The surface this binder covers, on an O-methyltransferase from Bacteroidota, is a stretch of helices and neighboring loops where exposed hydrophobic side chains lie among glutamates and small polar residues. The binder is a helical minibinder of 78 residues. All structures and binding effects here are computed, not measured, and may be mistaken.

Target sequence: MIVKESQKDAGFSTLVETGTYYGDMIYAQLDNFSRIYSIELSERLYRKAKRRFKKNESVTLLHGDSSEVLHEIVPKFKEPVLFWLDGHYSGGITAQGKLDTPIWEELTTILQSGVRHMILIDDARCFEEKRKDYPSIEELKSLILSVYPQSHIVVKDDVVRIKLIGE

Starting binder: MSEEELERELRRLLRRLREAAERSEREGNLVLAAIVRPYIGFIEARASVPVEARIRAIRRFLRHREWVAEGWREAQRQ

At the start, the binder's second helix lays Val31, Ala34, Ile35, Pro38, Tyr39 and Phe42 across a target patch that includes Trp104, Thr108, Gln112 and Leu143. Arg46, in the following loop, pairs with target Glu139. The third helix brings Arg63, His64 and Arg65 to target Glu68 and Glu105. Each step edits the template, meaning the best design so far, and is compared with it. Edits always name binder residues.

The first step is I43Y, in the second helix, where Ile43 only grazes target Leu99. The binder with this edit should bind far less avidly than the template. No reliable pose emerges, so there are no new contacts to inspect. The larger ring may not fit here, but that is a guess. The edit is dropped.

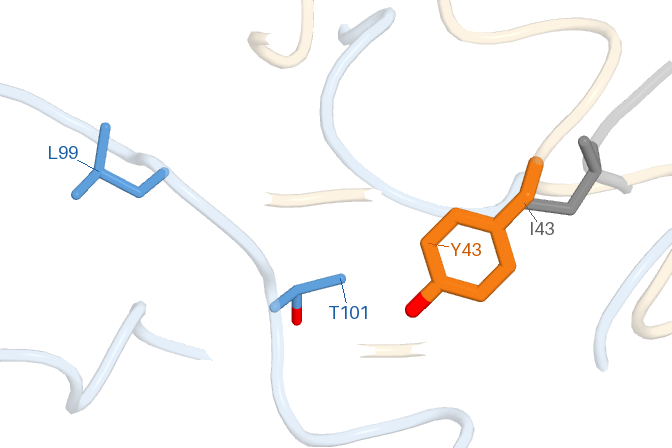
I43Y near target Leu99 and Thr101, with the old side chain in gray, the new one in orange and target residues in blue. Dashes in these pictures mark polar contacts in a single prediction; the discussion ignores those that don't recur across predictions.

Next comes Y39W, on the same helix, where Tyr39 rests against target Trp104. Once it is introduced, the design is predicted to become a much weaker binder. Trp39 still meets Trp104, so the contacts do not explain the loss, and Tyr39 stays.

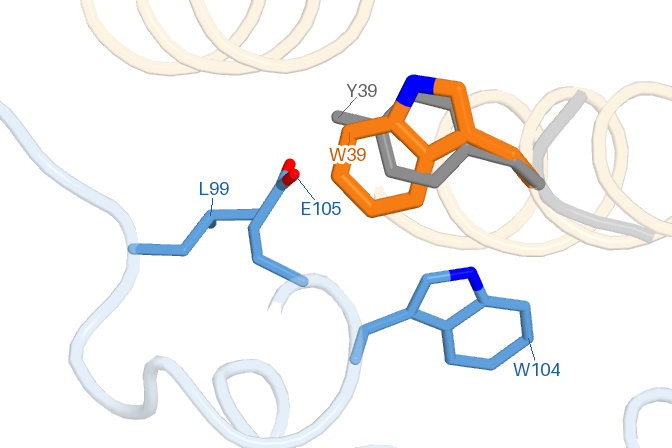
Y39W with target Leu99, Trp104 and Glu105.

The next step pairs S48G with H64L. Ser48, in the loop, brushes target Lys132. His64 lies against target Ser67, Glu68 and His71 and hydrogen-bonds to Glu68, Glu105 and, through the backbone, His71. In the model, the pair appears to leave binding essentially unaffected. Gly48 has no lasting contact, while Leu64 keeps the backbone bond and leans on His71 and Glu105. Nonpolar contact may make up for the lost hydrogen bonds. Neither edit is kept.

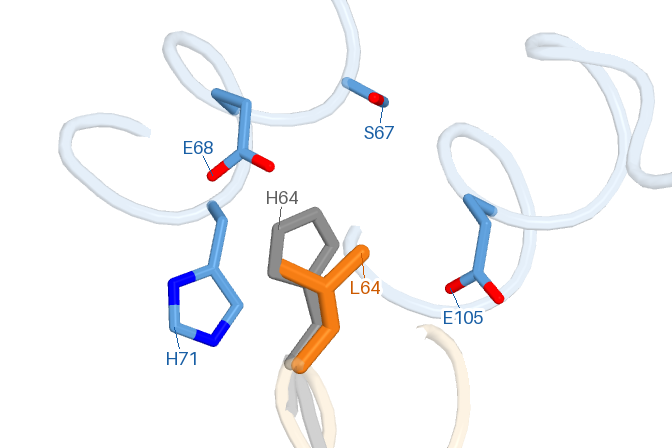
H64L with target Ser67, Glu68, His71 and Glu105.

I35M and H64R follow. Ile35 sits against target Thr108 and Gln112, and His64 has the polar contacts just described. This binder should bind far less avidly than the template. Met35 reaches further, to target Leu111, Leu143 and Val147, and Arg64 forms a salt bridge with Glu68. However, binder Arg63 loses its own bridge to Glu68, and Arg65 loses Thr108 and Thr109. The longer side chains may unsettle their neighbors, and both are discarded.

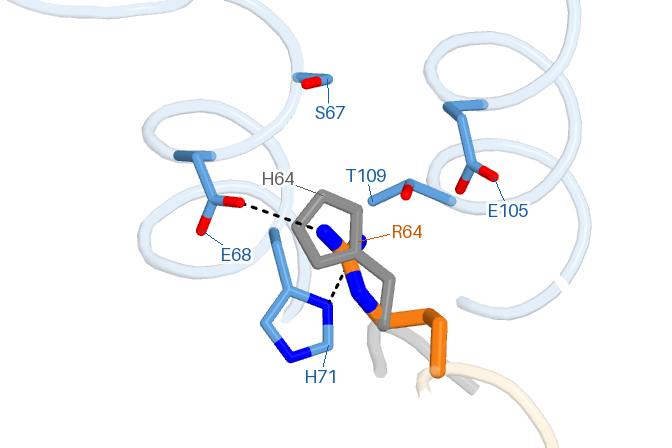
H64R with target Glu68, His71, Glu105 and Thr109.

L32H and P38Q both fall in the second helix. Leu32 hardly reaches target Gln112, while Pro38 contacts target Trp104 and Leu143. With these edits, the design is expected to become a tighter binder. His32 remains peripheral. Gln38 hydrogen-bonds to target Ser142 and lies against Leu143 and Ser146, although binder Ala34 and His64 each give up a backbone hydrogen bond. Replacing proline may steady the helix as well as supply a partner for the serine, but neither edit is tested alone. Both enter the template.

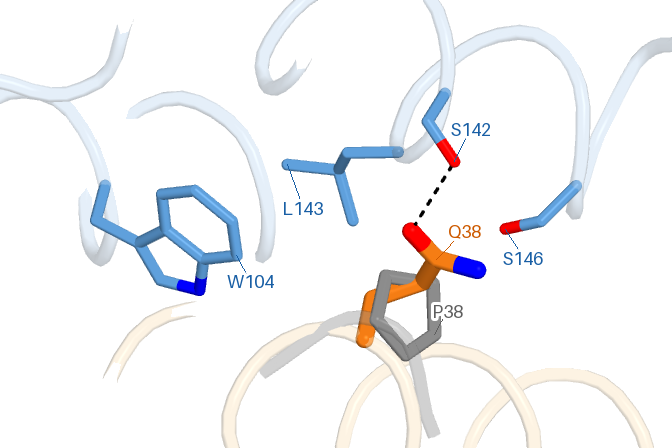
P38Q with target Trp104, Ser142, Leu143 and Ser146.

Then come A34I and Q38H. Ala34 now only skims target Ser146, and Gln38 holds its bond to Ser142. The modeled pair appears to enhance binding. Ile34 settles against Ser146. His38 contacts target Trp104 and Leu143 and hydrogen-bonds to Ser146 and to both the side chain and backbone of Ser142. An imidazole ring offers a flat face and polar nitrogens, which plausibly suits this mixed patch, though Ile34 may share the credit. Both are carried forward.

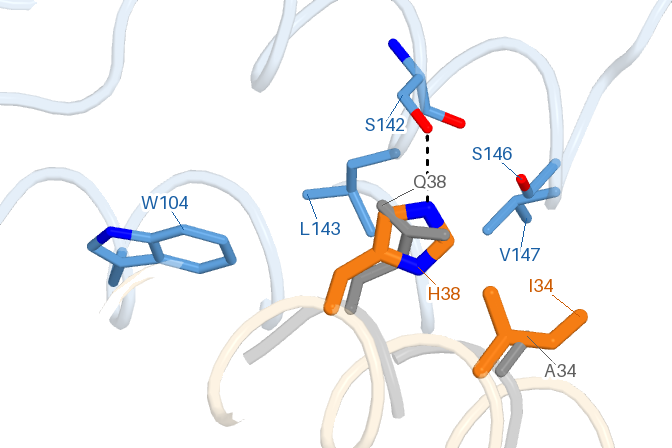
Q38H and A34I with target Trp104, Ser142, Leu143, Ser146 and Val147.

H38T and H64K replace two histidines. His38 bonds to the two target serines, and His64 now lies against target Glu105 and bonds to Thr109. The resulting binder should bind much less avidly than the template. Thr38 retains Trp104 and Leu143 but reaches neither serine, and Lys64 keeps only Glu105. Lost hydrogen bonds at either site could be responsible, and the template keeps both histidines.

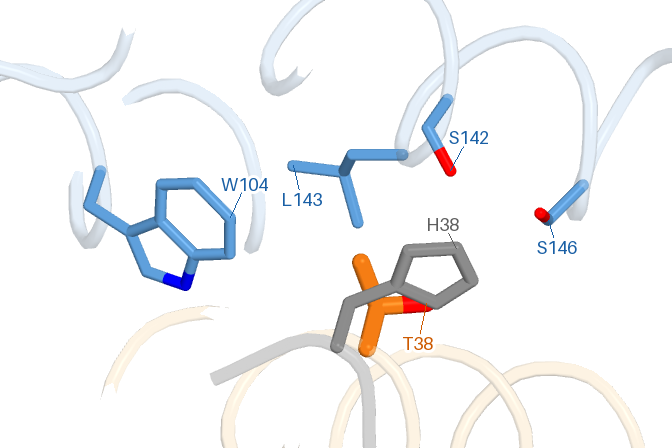
H38T with target Trp104, Ser142, Leu143 and Ser146.

R60F and V68H lie in the third helix, where Arg60 forms a salt bridge with target Glu105 and Val68 touches target His71. Once they are introduced, the binder is predicted to be neither appreciably tighter nor weaker. Phe60 finds no stable partner, His68 meets target Thr109, and binder Phe61 gains contact with Trp104. The salt bridge is either dispensable or offset by these gains. The template is unchanged.

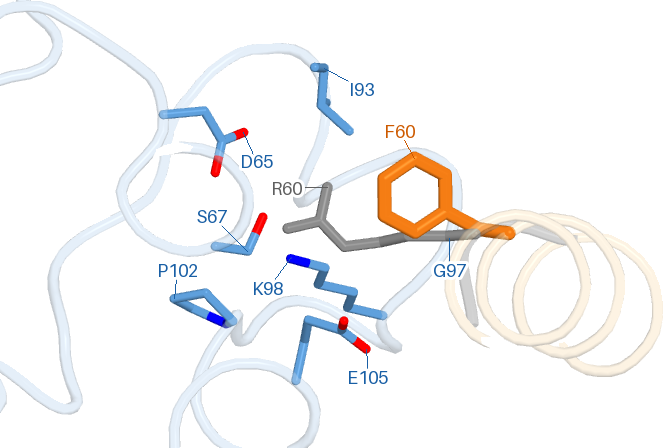
R60F with target Gly97, Lys98, Pro102 and Glu105.

The next step combines I35R and H64N. Ile35 contacts target Thr108 and Gln112, and His64 contacts Glu105 and Thr109. In the model, this combination appears to impair binding severely. The binder has no dependable pose, so any explanation is tentative, but a long, charged arginine is probably hard to accommodate near target Leu111 and Leu143. Both edits are dropped.

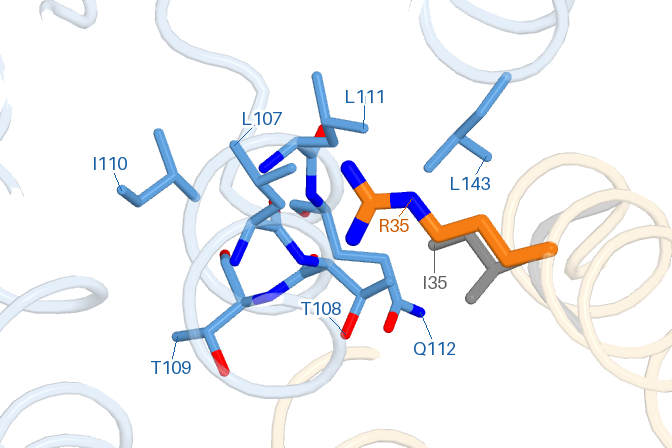
I35R, overlaid on the template's pose, with target Thr108, Leu111, Gln112 and Leu143.

V68L lengthens the valine that touches target His71. This binder should bind about as avidly as the template. Leu68 meets the same histidine, while binder Ile34 gains target Val147 and Ile35 loses Gln112. The extra carbon seems to add little, and Val68 stays.

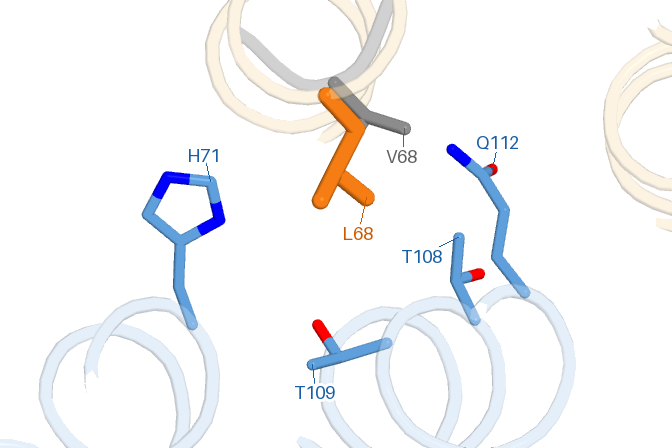
V68L with target His71, Thr108, Thr109 and Gln112.

I35V and R46A shorten two side chains. Ile35 lies against target Thr108 and Gln112, while Arg46 bridges to target Glu139 and hydrogen-bonds to the backbone of Lys132 and Tyr134. With both edits, the design is predicted to become a far weaker binder. Val35 touches Thr108 and Leu143, Ala46 touches only Leu99, and binder His38 loses part of its hydrogen bonding. Alanine cannot replace a guanidinium group that ties together an acid and a loop backbone, which is a likely cost, though the valine may contribute. Neither is kept.

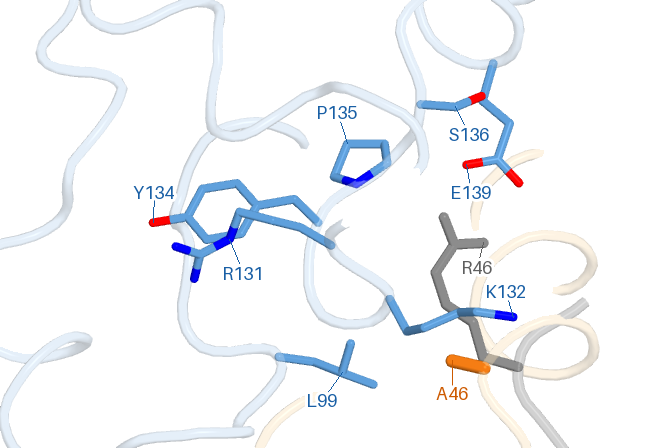
R46A with target Leu99, Lys132, Tyr134 and Glu139.

I34K and F42M come next. Ile34 rests on target Ser146, and Phe42 nestles among target Leu99, Trp104, Tyr134 and Pro135. The modeled edits appear to impair binding greatly. Lys34 adds a hydrogen bond to the backbone of Ser146. Met42 keeps Trp104 and Pro135 and reaches Glu139, but loses Leu99 and Tyr134. A flexible chain may fill this hollow less well than a ring, although the lysine's effect cannot be separated. Both are discarded.

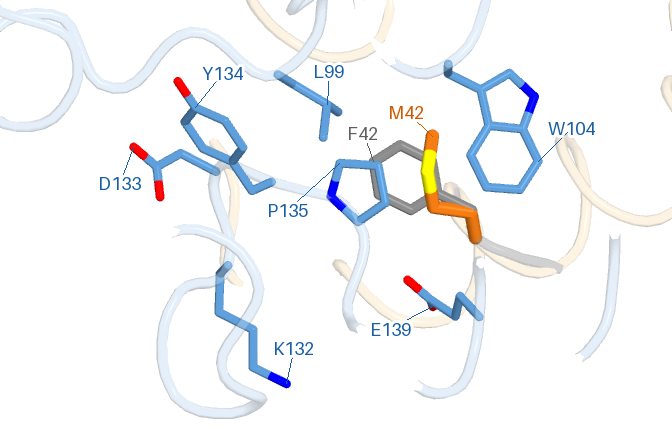
F42M with target Leu99, Trp104, Tyr134, Pro135 and Glu139.

H64G and R65Y alter neighbors in the third helix. His64 contacts target Glu105 and Thr109, and Arg65 hydrogen-bonds to target Thr108 and Gln112. The binder with these edits should bind more avidly than the template. Neither new residue holds a lasting target contact. Elsewhere, binder Asn29 bonds to Gln112, Ile34 gains Val147, and Ile35 trades Gln112 for Leu111. Removing the arginine may let the second helix settle onto more hydrophobic surface. Both edits enter the template.

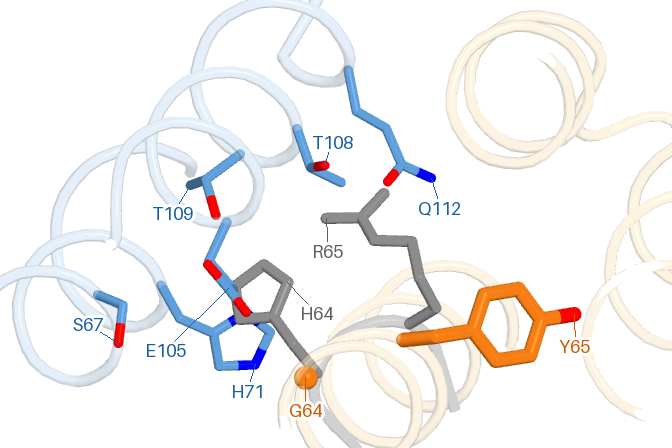
H64G and R65Y with target Glu105, Thr108, Thr109 and Gln112.

The next step is V31S with I35S. Val31 now touches target Val147, and Ile35 lies against target Thr108, Leu111 and Leu143. Once the serines are introduced, the design is expected to become a weaker binder. Ser31 meets Gln112 and Val147, but Ser35 retains only Thr108. Small polar side chains probably leave the two leucines poorly covered. The edits are dropped.

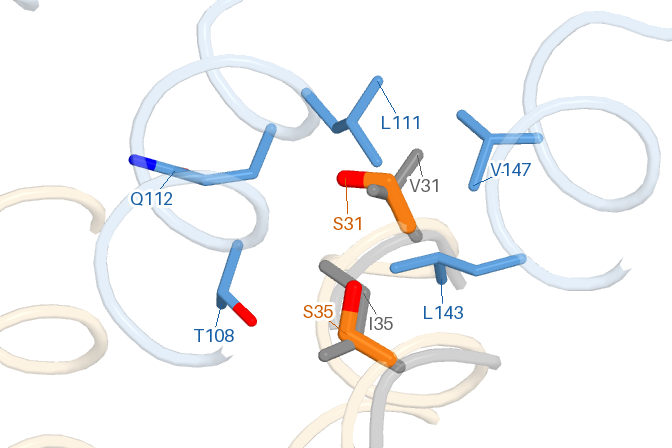
I35S and V31S with target Thr108, Leu111, Gln112, Leu143 and Val147.

I35A and F42L act on the isoleucine beside target Thr108, Leu111 and Leu143 and the phenylalanine among Leu99, Trp104, Tyr134 and Pro135. In the model, they appear to impair binding heavily. Ala35 keeps only Thr108. Leu42, like the earlier methionine, reaches Glu139 but loses Leu99 and Tyr134. Hydrophobic contact shrinks at both sites, which likely explains the result, and the template stands.

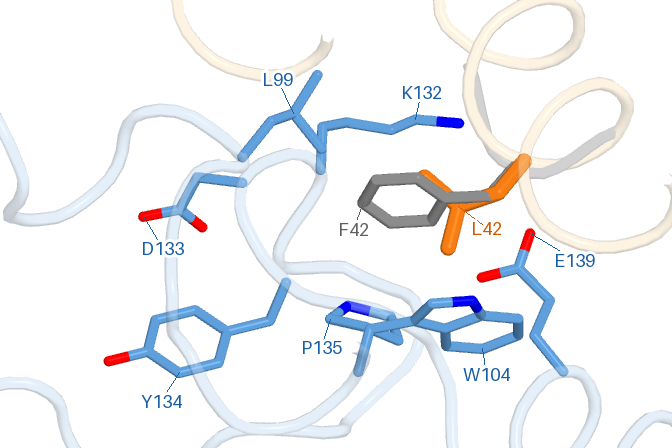
F42L with target Leu99, Trp104, Tyr134, Pro135 and Glu139.

V31K is then paired with F42L. Val31 touches target Val147, and Phe42 has the same four partners. This binder should bind far less avidly than the template. Lys31 adds hydrogen bonds to target Tyr148 and the backbone of Glu167, but Leu42 holds only Trp104 and Pro135, and binder His38 slips off Trp104. The repeated loss of Leu99 and Tyr134 suggests that the ring at position 42 matters, although it is never replaced alone. Neither edit is kept.

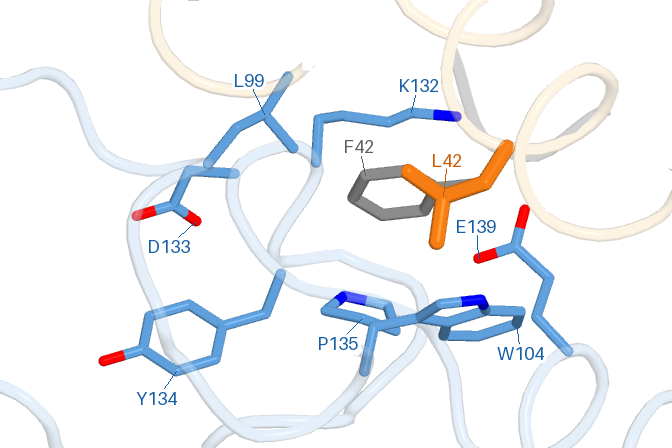
F42L with target Leu99, Trp104, Tyr134 and Pro135.

G64H changes a glycine that has no stable target contact. Once it is introduced, the design is predicted to become a tighter binder. His64 lies against target Glu105 and Thr108 and hydrogen-bonds to Thr109, and it probably supports the helix better than glycine. The edit is carried forward. This design differs from the template before H64G and R65Y only by Tyr65, so the earlier predicted gain can be assigned to R65Y.

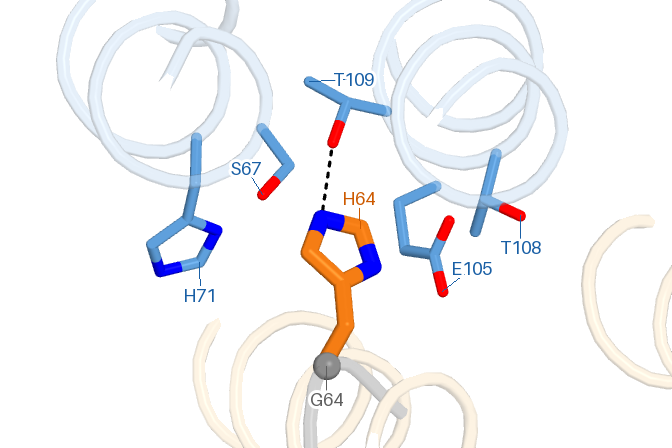
G64H with target Glu105, Thr108 and Thr109.

I35Q and H64R follow. Ile35 contacts target Thr108, Leu111 and Leu143, and His64 has the contacts just described. The modeled pair appears to impair binding sharply. Gln35 hydrogen-bonds to Thr108 and the backbone of Trp104 but loses Leu111. Arg64 forms a salt bridge with Glu105, while binder Arg60 loses its own. The new bridge seems merely to displace an existing one, and a polar amide may sit poorly beside the leucines. Both edits are dropped.

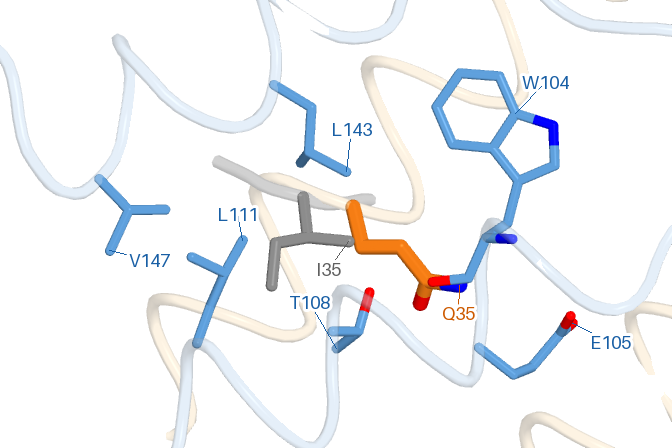
I35Q with target Trp104, Thr108, Leu111 and Leu143.

The best design overall is the template reached with G64H. It differs from the start by L32H, A34I, P38H and R65Y, and is predicted to bind far better, with a confidently modeled interface.

Final binder: MSEEELERELRRLLRRLREAAERSEREGNLVHAIIVRHYIGFIEARASVPVEARIRAIRRFLRHYEWVAEGWREAQRQ

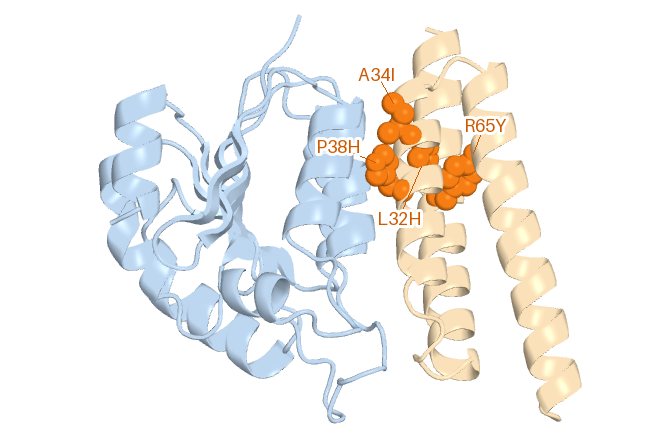
The whole final complex, with the target in pale blue, the binder in pale orange and side chains that differ from the start as orange spheres.

For this target, the predictions favor a largely hydrophobic second helix bordered by well-placed polar groups. Binder Val31, Ile34 and Ile35 cover target Leu111, Leu143 and Val147. Every replacement of Ile35, whether smaller, longer or polar, comes with weaker predicted binding, though always alongside another edit. Position 38 favors histidine, which lies against target Trp104 while bonding to Ser142 and Ser146. Position 39 favors tyrosine over tryptophan, and position 42 appears to need an aromatic ring spanning target Leu99, Trp104, Tyr134 and Pro135. Arginine at position 46 suits target Glu139 and the nearby loop backbone.

On the third helix, the predictions favor histidine over glycine at position 64, facing target Glu105 and Thr109, and tyrosine over arginine at 65. Positions 60 and 68 look more tolerant. They argue against tyrosine at 43, against shrinking the side chains at 35, 42 and 46, and against adding a salt bridge or hydrogen bond at the expense of existing contacts.